The target is a DUF3783 domain-containing protein from Eubacteriales.

Target sequence: MKRQDMKMNQRKNSGAAVLLYNLDGSERARKIKFILVRMGVRIKNIKKEDYLKPIGALAGVPGIEPGGSCYDGPGFTEEMLVMKGFTGRQIDEMIMSFRKEKLKKINLKAVLTDTNQTWDSMTLYENLRDEHEEMSGQ

Starting nanobody binder, numbered sequentially: QVQLQESGGGLVQAGGSLRLSCAASGSTFGIRRGGWYRQAPGKQREFVAISFSKRIYYAGSVKGRFTISRDNAKNTVYLQMNSLEPEDTAVYYCNVLIPPDLYWGQGTQVTVSA

A model of the two together, with the target as the first chain:
Amino acid sequence: MKRQDMKMNQRKNSGAAVLLYNLDGSERARKIKFILVRMGVRIKNIKKEDYLKPIGALAGVPGIEPGGSCYDGPGFTEEMLVMKGFTGRQIDEMIMSFRKEKLKKINLKAVLTDTNQTWDSMTLYENLRDEHEEMSGQ
Amino acid sequence: QVQLQESGGGLVQAGGSLRLSCAASGSTFGIRRGGWYRQAPGKQREFVAISFSKRIYYAGSVKGRFTISRDNAKNTVYLQMNSLEPEDTAVYYCNVLIPPDLYWGQGTQVTVSA
């Protein structure tokens, strides 16, 4: 009875996934990924070489070809997080879990949409960076 | 409906220059992102240059030789290609974001002879 009580049902794959950019190799990154895994969210760490591929293909959206160029230009260093298939409750749960762990917010966040899933990561990054700069007065 | 007209390609000797143009028509919205890609025979399409509102990005192989620019009044993206090499031979494609959609040009051939 006690040993079976310690066996936690891992959250089944909910169809939700996240693309993570520049969140690797740090304790912060480990804590963020742990929260996402506990939520049943698949994690995809995106490398610079894939920055010109459609983000829908990177996220595993059916019917979007993974083609596109190998990107050999400069990368960006800012953290970015793209949510595929999150419900509003899942978004709230993620944000509250980050706050509970006293994790600084990720400034560049987006939800994958029918429109932006055909964009590449560079286009999404530039769009989010411009929006963040406008909101912060920079 | 948006239409892209590419021009400026052709045959040029190594060391020469060409200027590609990509003019967009049929939209009330401007180009938010302008870009150039290229594809040599038997190779995958590769990034050449991309211009956003505040930042410009170049492939390593063309940096310093190629310059992307935009004329917003004409809704046109340019690629000035200097010091051309035979390895620059490819079909060059314009790719633009006119929100919310990305559009591709038909391609224009650039051939650089030794």
């Amino acid at each position: 009875m006690k040993r079976q009580d310690m066996k936690m049902n891992q959250r089944k794959n909910s169809g939700a996934a996240v693309l993570l950019y520049n969140l690797d190799g740090s304790e912060r990154a480990r804590k963020i990924k742990f929260i996402l895994v506990r939520m049943g969210v698949r994690i995809k760490n995106i490398k610079k070489e894939d920055y010109l591929k459609p983000i829908g293909a990177l996220a595993g959206v059916p019917g979007i070809e993974p083609g596109g160029s190998c990107y050999d230009g400069p990368g960006f260093t800012e953290e970015m997080l793209v949510m595929k298939g999150f419900t509003g409750r899942q978004i709230d749960e993620m944000i509250m879990s980050f706050r509970k762990e006293k994790l600084k917010k990720i400034n560049l966040k987006a939800v994958l949409t029918d429109t932006n899933q055909t964009w590449d990561s560079m286009t999404l990054y530039e769009n989010l960076r411009d929006e963040h700069e406008e909101m912060s007065g920079q | 409906q948006v239409q892209l007209q590419e021009s400026g390609g052709g045959l040029v000797q190594a060391g020469g220059s060409l200027r590609l143009s990509c003019a967009a028509s049929g939209s009330t919205f401007g180009i938010r992102r302008g870009g150039w890609y290229r594809q040599a025979p038997g190779k995958q399409r590769e990034f050449v240059a991309i211009s956003f509102s505040k930042r410009i990005y170049y492939a390593g192989s063309v940096k310093g030789r190629f310059t992307i620019s935009r004329d917003n009044a004409k809704n046109t993206v340019y690629l000035q290609m200097n010091s051309l090499e035979p390895e620059d031979t490819a079909v060059y494609y314009c790719n633009v974001l006119i929100p919310p959609d990305l559009y591709w040009g038909q391609g224009t051939q650039v051939t650089v002879s030794a």

Every structure and effect here comes from comparing computed predictions, not from measurement.

## Mutant 1

Problem: In the binder's CDR2, S53 hydrogen-bonds to target D130, while Y57 lies against target P74, M122 and E126, hydrogen-bonding to the last. Is S53Y with Y57H bad news for binding?

Solution: Yes, predicted binding falls sharply. Y53 merely rests against D130. H57 keeps P74 and bonds to target Y71, but loses M122 and E126, perhaps because it is shorter.

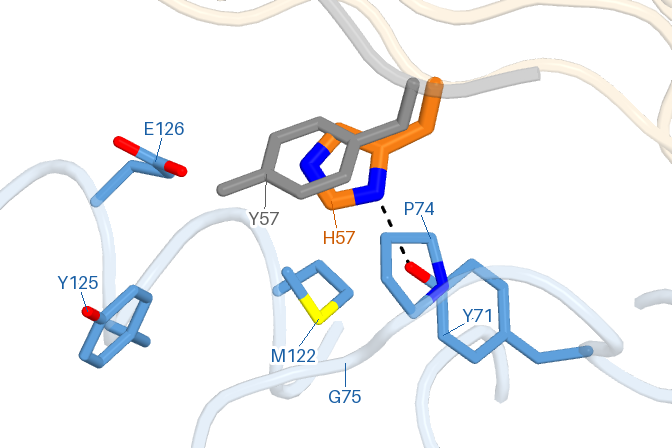
Y57H near target Y71, P74 and E126, with the old side chain gray, the new orange and target residues blue. Throughout, dashed lines are the polar contacts of just the one model drawn; only those that persist from model to model count as bonds in the text.

## Mutant 2

Problem: Binder F52, also in CDR2, rests on target helix residues M122, T123 and E126, which partly overlap Y57's contacts. If only improvements are affordable, does F52S with Y57M qualify?

Solution: It doesn't; predicted binding drops steeply. No reliable pose emerges, possibly because two rings covering the helix disappear together.

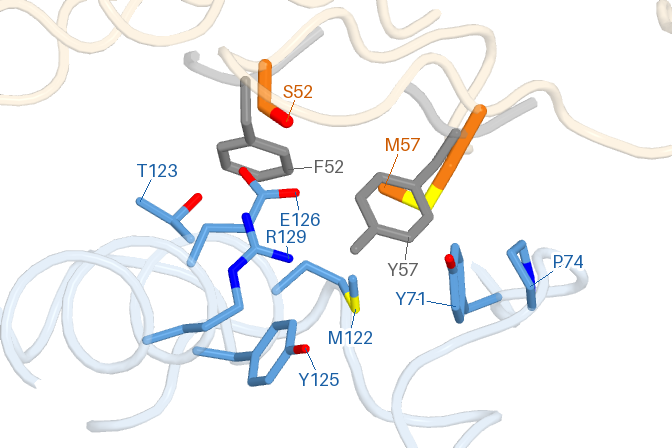
Y57M and F52S near target P74, M122 and E126.

## Mutant 3

Problem: Beside S53, which bonds to target D130, binder K54 forms a salt bridge with target E133, and R55 with target E126 and D130. Would S53F, K54Y and R55H change binding?

Solution: Yes, it is predicted to weaken. F53 finds no lasting partner, Y54 grazes D130, and H55 hydrogen-bonds to target E126 and R129. These contacts probably cannot replace positive charges on an acidic surface.

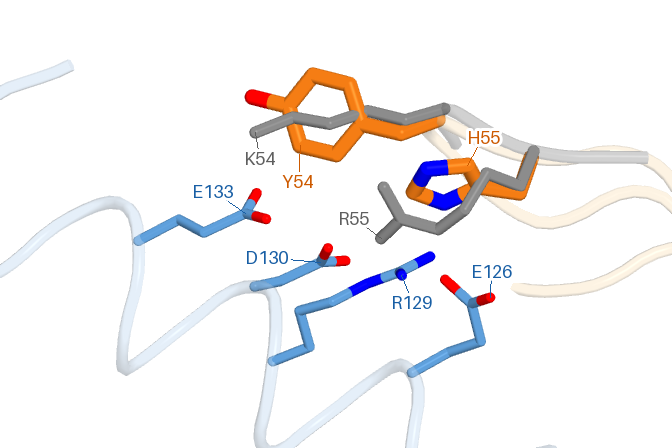
R55H and K54Y near target E126, R129, D130 and E133.

## Mutant 4

Problem: Binder A59 in CDR2 grazes target D72, and L102 in CDR3 grazes target T118 and W119. Does binding get worse or better with A59G and L102F?

Solution: Better, the predictions say, and this becomes the best design so far. F102 settles against target W119 and T123, and binder G60's backbone bonds to D72, though S53 loses its hydrogen bond. The broader ring and more flexible backbone may both help.

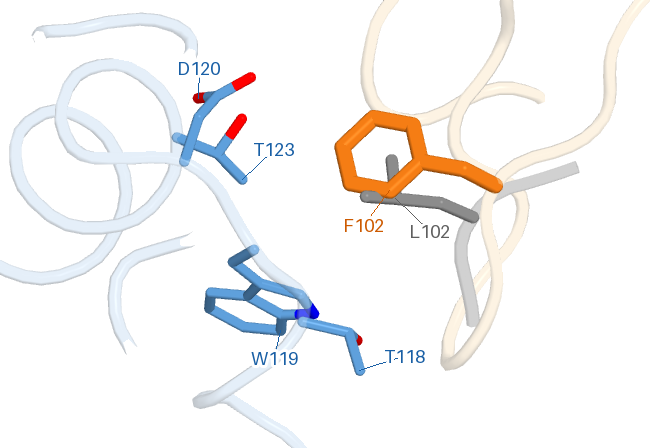
L102F near target T118, W119 and T123.

## Mutant 5

Problem: Binder R33 in CDR1 forms a salt bridge with target D120 and a hydrogen bond with target T123, which F52 also touches. Would R33S with F52Y outcompete the best design so far?

Solution: No, it is predicted to lose badly, and its placement is uncertain. Serine cannot supply the salt bridge, and tyrosine's hydroxyl may crowd the helix.

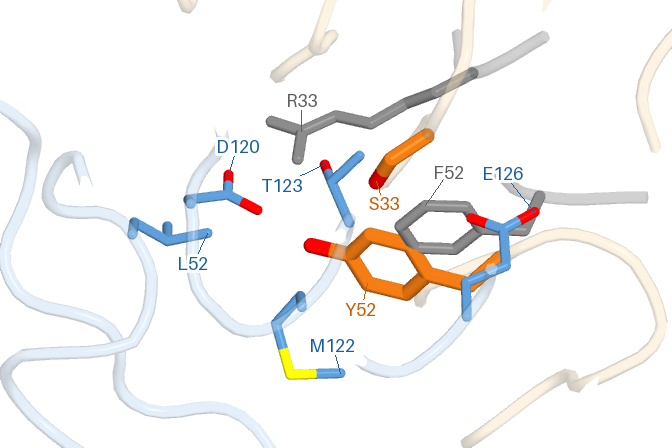
F52Y and R33S near target D120, M122 and T123.

## Mutant 6

Problem: Binder R33 pairs with target D120, and R55 with target E126 and D130. Do R33L and R55Y spell trouble for binding?

Solution: Yes, serious trouble in the prediction, with no dependable pose. Removing two positive charges likely weakens attraction to the acidic helix.

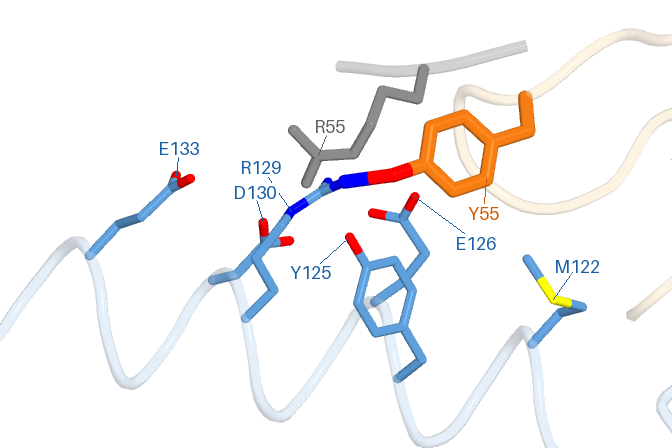
R55Y near target E126, R129 and D130.

## Mutant 7

Problem: Binder R32 in CDR1 now only brushes target N127, while Y57 spans target P74, M122 and E126. Does R32S with Y57I earn a place as an improvement?

Solution: It doesn't; predicted binding is much weaker. S32 makes no lasting contact, and I57 touches only target Y71 and P74. Isoleucine probably lacks the reach for the helix, and cannot hydrogen-bond to E126.

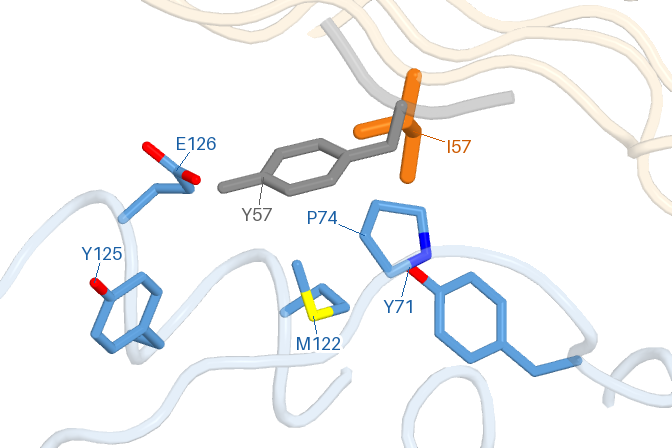
Y57I near target Y71, P74 and E126.

## Mutant 8

Problem: In the binder's CDR3, P100 skims target T115 and W119, D101 has no steady partner, and F102 lies on target W119 and T123. Would P100E, D101G and F102E make the binder behave differently?

Solution: Yes, it is expected to bind more weakly. E100 and G101 hold nothing, and E102 just grazes target T118. A charged glutamate is likely a poor replacement for a ring against tryptophan.

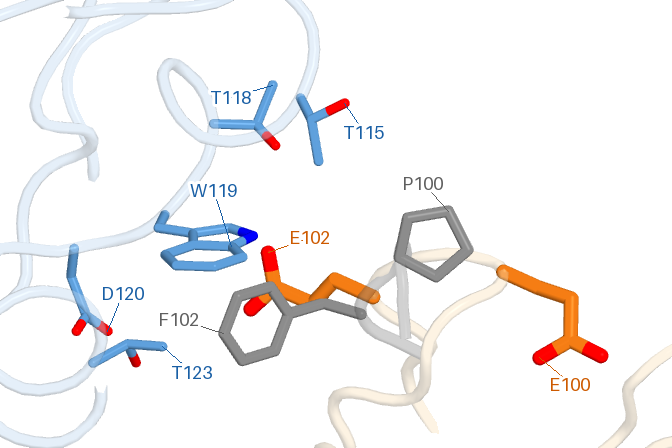
F102E and P100E near target T115, T118 and W119.

## Mutant 9

Problem: Binder R32 and S53 make only glancing contact with target N127 and D130, respectively. Which way does binding move with R32Y and S53T?

Solution: Predicted binding improves, and both substitutions are kept. Y32 leans on target T123 and hydrogen-bonds to D130 and N127's backbone. T53 also bonds to D130, and binder R55 gains a salt bridge with target E133. Well-placed hydroxyls seem to suit this polar stretch.

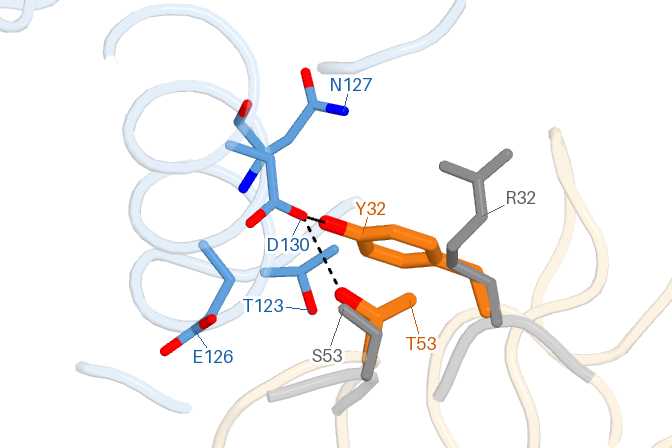
R32Y and S53T near target T123, N127 and D130.

## Mutant 10

Problem: Binder Y32 bonds to target N127 and D130, F52 covers target M122, T123 and E126, and R55 pairs with target E126, D130 and E133. Would Y32R, F52W and R55E beat the best design so far?

Solution: No, the mutant is predicted to trail far behind, without a credible pose. Glutamate facing three acids probably repels them, though the other substitutions may also hurt.

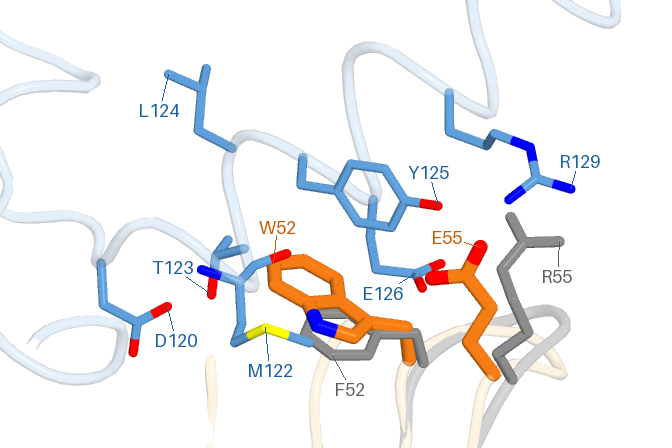
R55E and F52W, laid onto the earlier design's pose, near target M122, E126 and R129.

## Mutant 11

Problem: Binder Y57 touches target P74, M122 and E126, and G59 brushes target D72. Is Y57W with G59Y bad news?

Solution: Yes, predicted binding suffers greatly. Yet W57 keeps P74, M122 and the E126 hydrogen bond, and adds target G75, while Y59 skims target D72, G73 and P74. These contacts do not explain the loss.

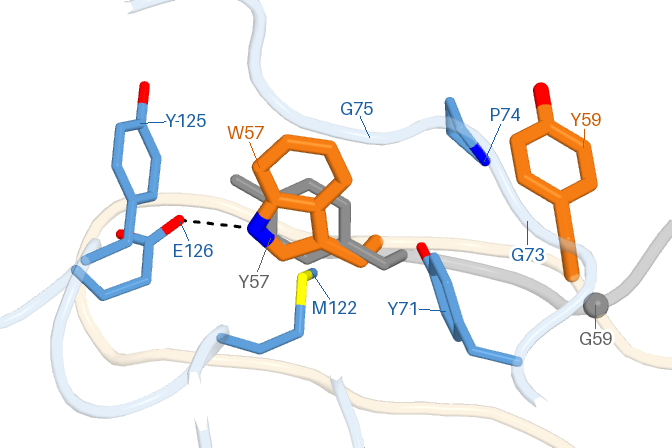
Y57W and G59Y near target G73, P74 and E126.

## Mutant 12

Problem: Binder K54 pairs with target E133, and P100 makes a backbone hydrogen bond with target W119. On a budget for improvements only, does K54G with P100T qualify?

Solution: It doesn't; predicted binding plunges, and no convincing pose is found. Glycine gives up the charge, and both substitutions may loosen their loops.

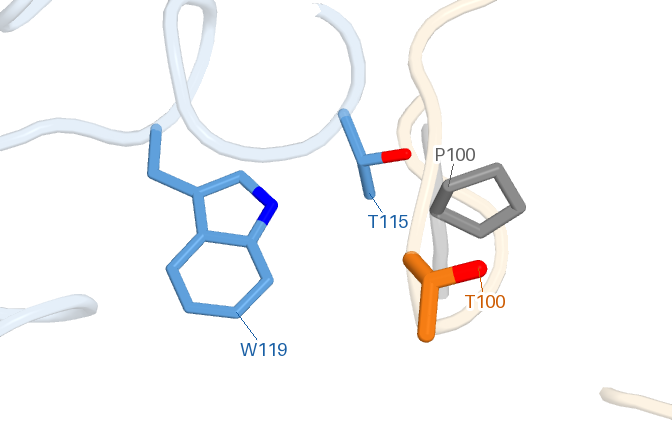
P100T near target T115 and W119.

## Mutant 13

Problem: Binder I50 in CDR2 touches target M122, while G30 in CDR1 and D101 have no steady partners. Would G30R, I50F and D101F alter binding?

Solution: Yes, it is predicted to strengthen, and all three carry forward. F50 rests on target L52, while R30 and F101 make no lasting contact. The ring may fit that hydrophobic spot better, and the added positive net charge may suit the acidic site.

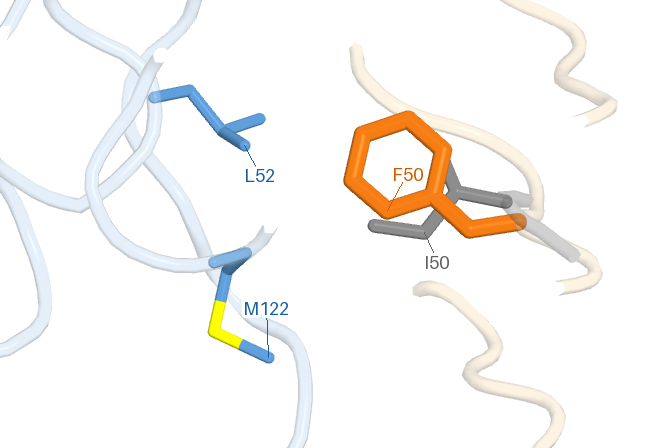
I50F near target L52 and M122.

## Mutant 14

Problem: Binder Y32 bonds to target D130 and the backbone of target E126 and N127, while F52 and Y57 both touch target M122 and E126. Do Y32L, F52W and Y57F make binding worse or better?

Solution: Much worse, by prediction, and the pose is unresolved. Two hydrogen-bonding hydroxyls vanish, and tryptophan may be too bulky at position 52.

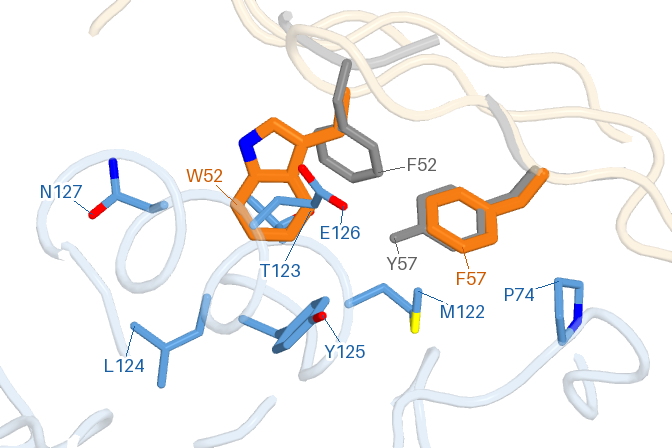
F52W and Y57F, laid onto the earlier design's pose, near target P74, M122 and E126.

## Mutant 15

Problem: Binder R33 holds target D120 and T123, and F50 sits on target L52. Would R33N with F50I outcompete the best design so far?

Solution: No, it is expected to lose by a wide margin. N33 keeps the T123 hydrogen bond but not the D120 salt bridge, and I50 has no steady contact. A neutral hydrogen bond is probably not enough at position 33.

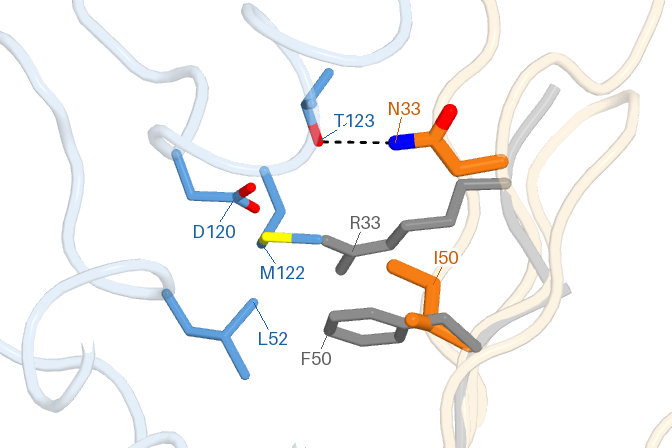
R33N and F50I near target L52, D120 and T123.

## Mutant 16

Problem: Binder F50 touches target L52, F52 covers target M122, T123 and E126, and R55 pairs with target E126, D130 and E133. Are F50N, F52Y and R55F bad for binding?

Solution: Yes, the predicted loss is large, with no trustworthy pose. Two hydrophobic contacts become more polar while a charged one turns hydrophobic, and any of these mismatches could be responsible.

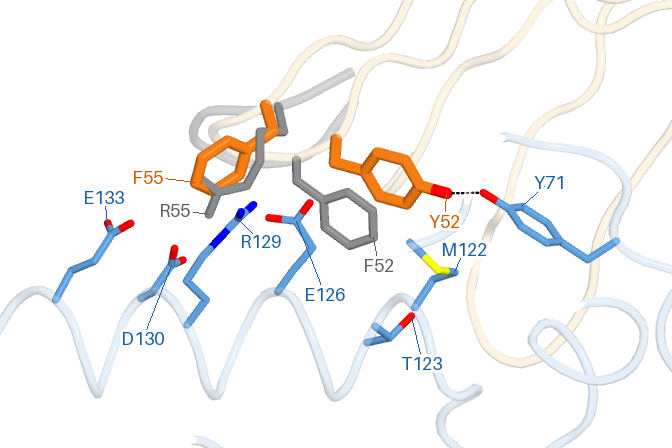
R55F and F52Y near target M122, E126 and D130.

## Mutant 17

Problem: Binder Y32 bonds to target E126, N127 and D130, F50 touches target L52, and G59 brushes target D72. Does reverting them with Y32R, F50I and G59A count as an improvement?

Solution: It doesn't; predicted binding goes down. I50 and A59 keep similar contacts, but R32 only grazes N127, and binder T53 loses D130, so the missing hydrogen bonds are a likely cause. Mutant 15 shares F50I and falls further, which points to R33N there.

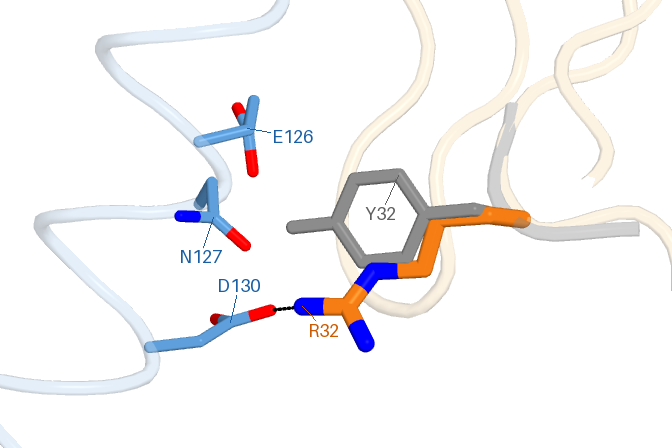
Y32R near target E126, N127 and D130.

## What this target wants

The best design overall is mutant 13, carrying G30R, R32Y, I50F, S53T, A59G, D101F and L102F. It has a confidently modelled interface and is predicted to bind far better than the start.

Final sequence: QVQLQESGGGLVQAGGSLRLSCAASGSTFRIYRGGWYRQAPGKQREFVAFSFTKRIYYGGSVKGRFTISRDNAKNTVYLQMNSLEPEDTAVYYCNVLIPPFFYWGQGTQVTVSA

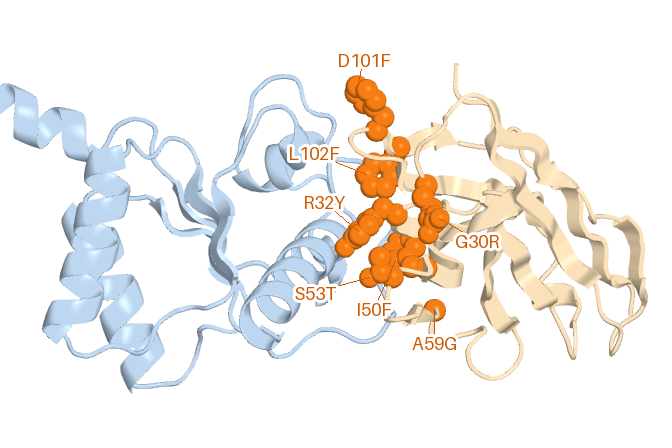
The final complex, target pale blue and binder pale orange, with side chains that differ from the start as orange spheres.

The predictions favor positive charges facing the target's acids: binder R33 at D120, K54 at E133, and R55 at E126, D130 and E133. They also favor hydroxyls on binder Y32 and T53 near target D130, and on Y57 at target E126.

Aromatic rings supply most of the packing. Binder F52 and Y57 cover target M122, F102 meets target W119 beside P100's backbone bond, and F50 joins framework Y37 and F47 around target L52.

The predictions argue against removing those charges, putting acids at binder positions 55 or 102, or replacing F52 or Y57, even with other aromatics. Because every mutant combines substitutions, these preferences remain inferences about the individual positions.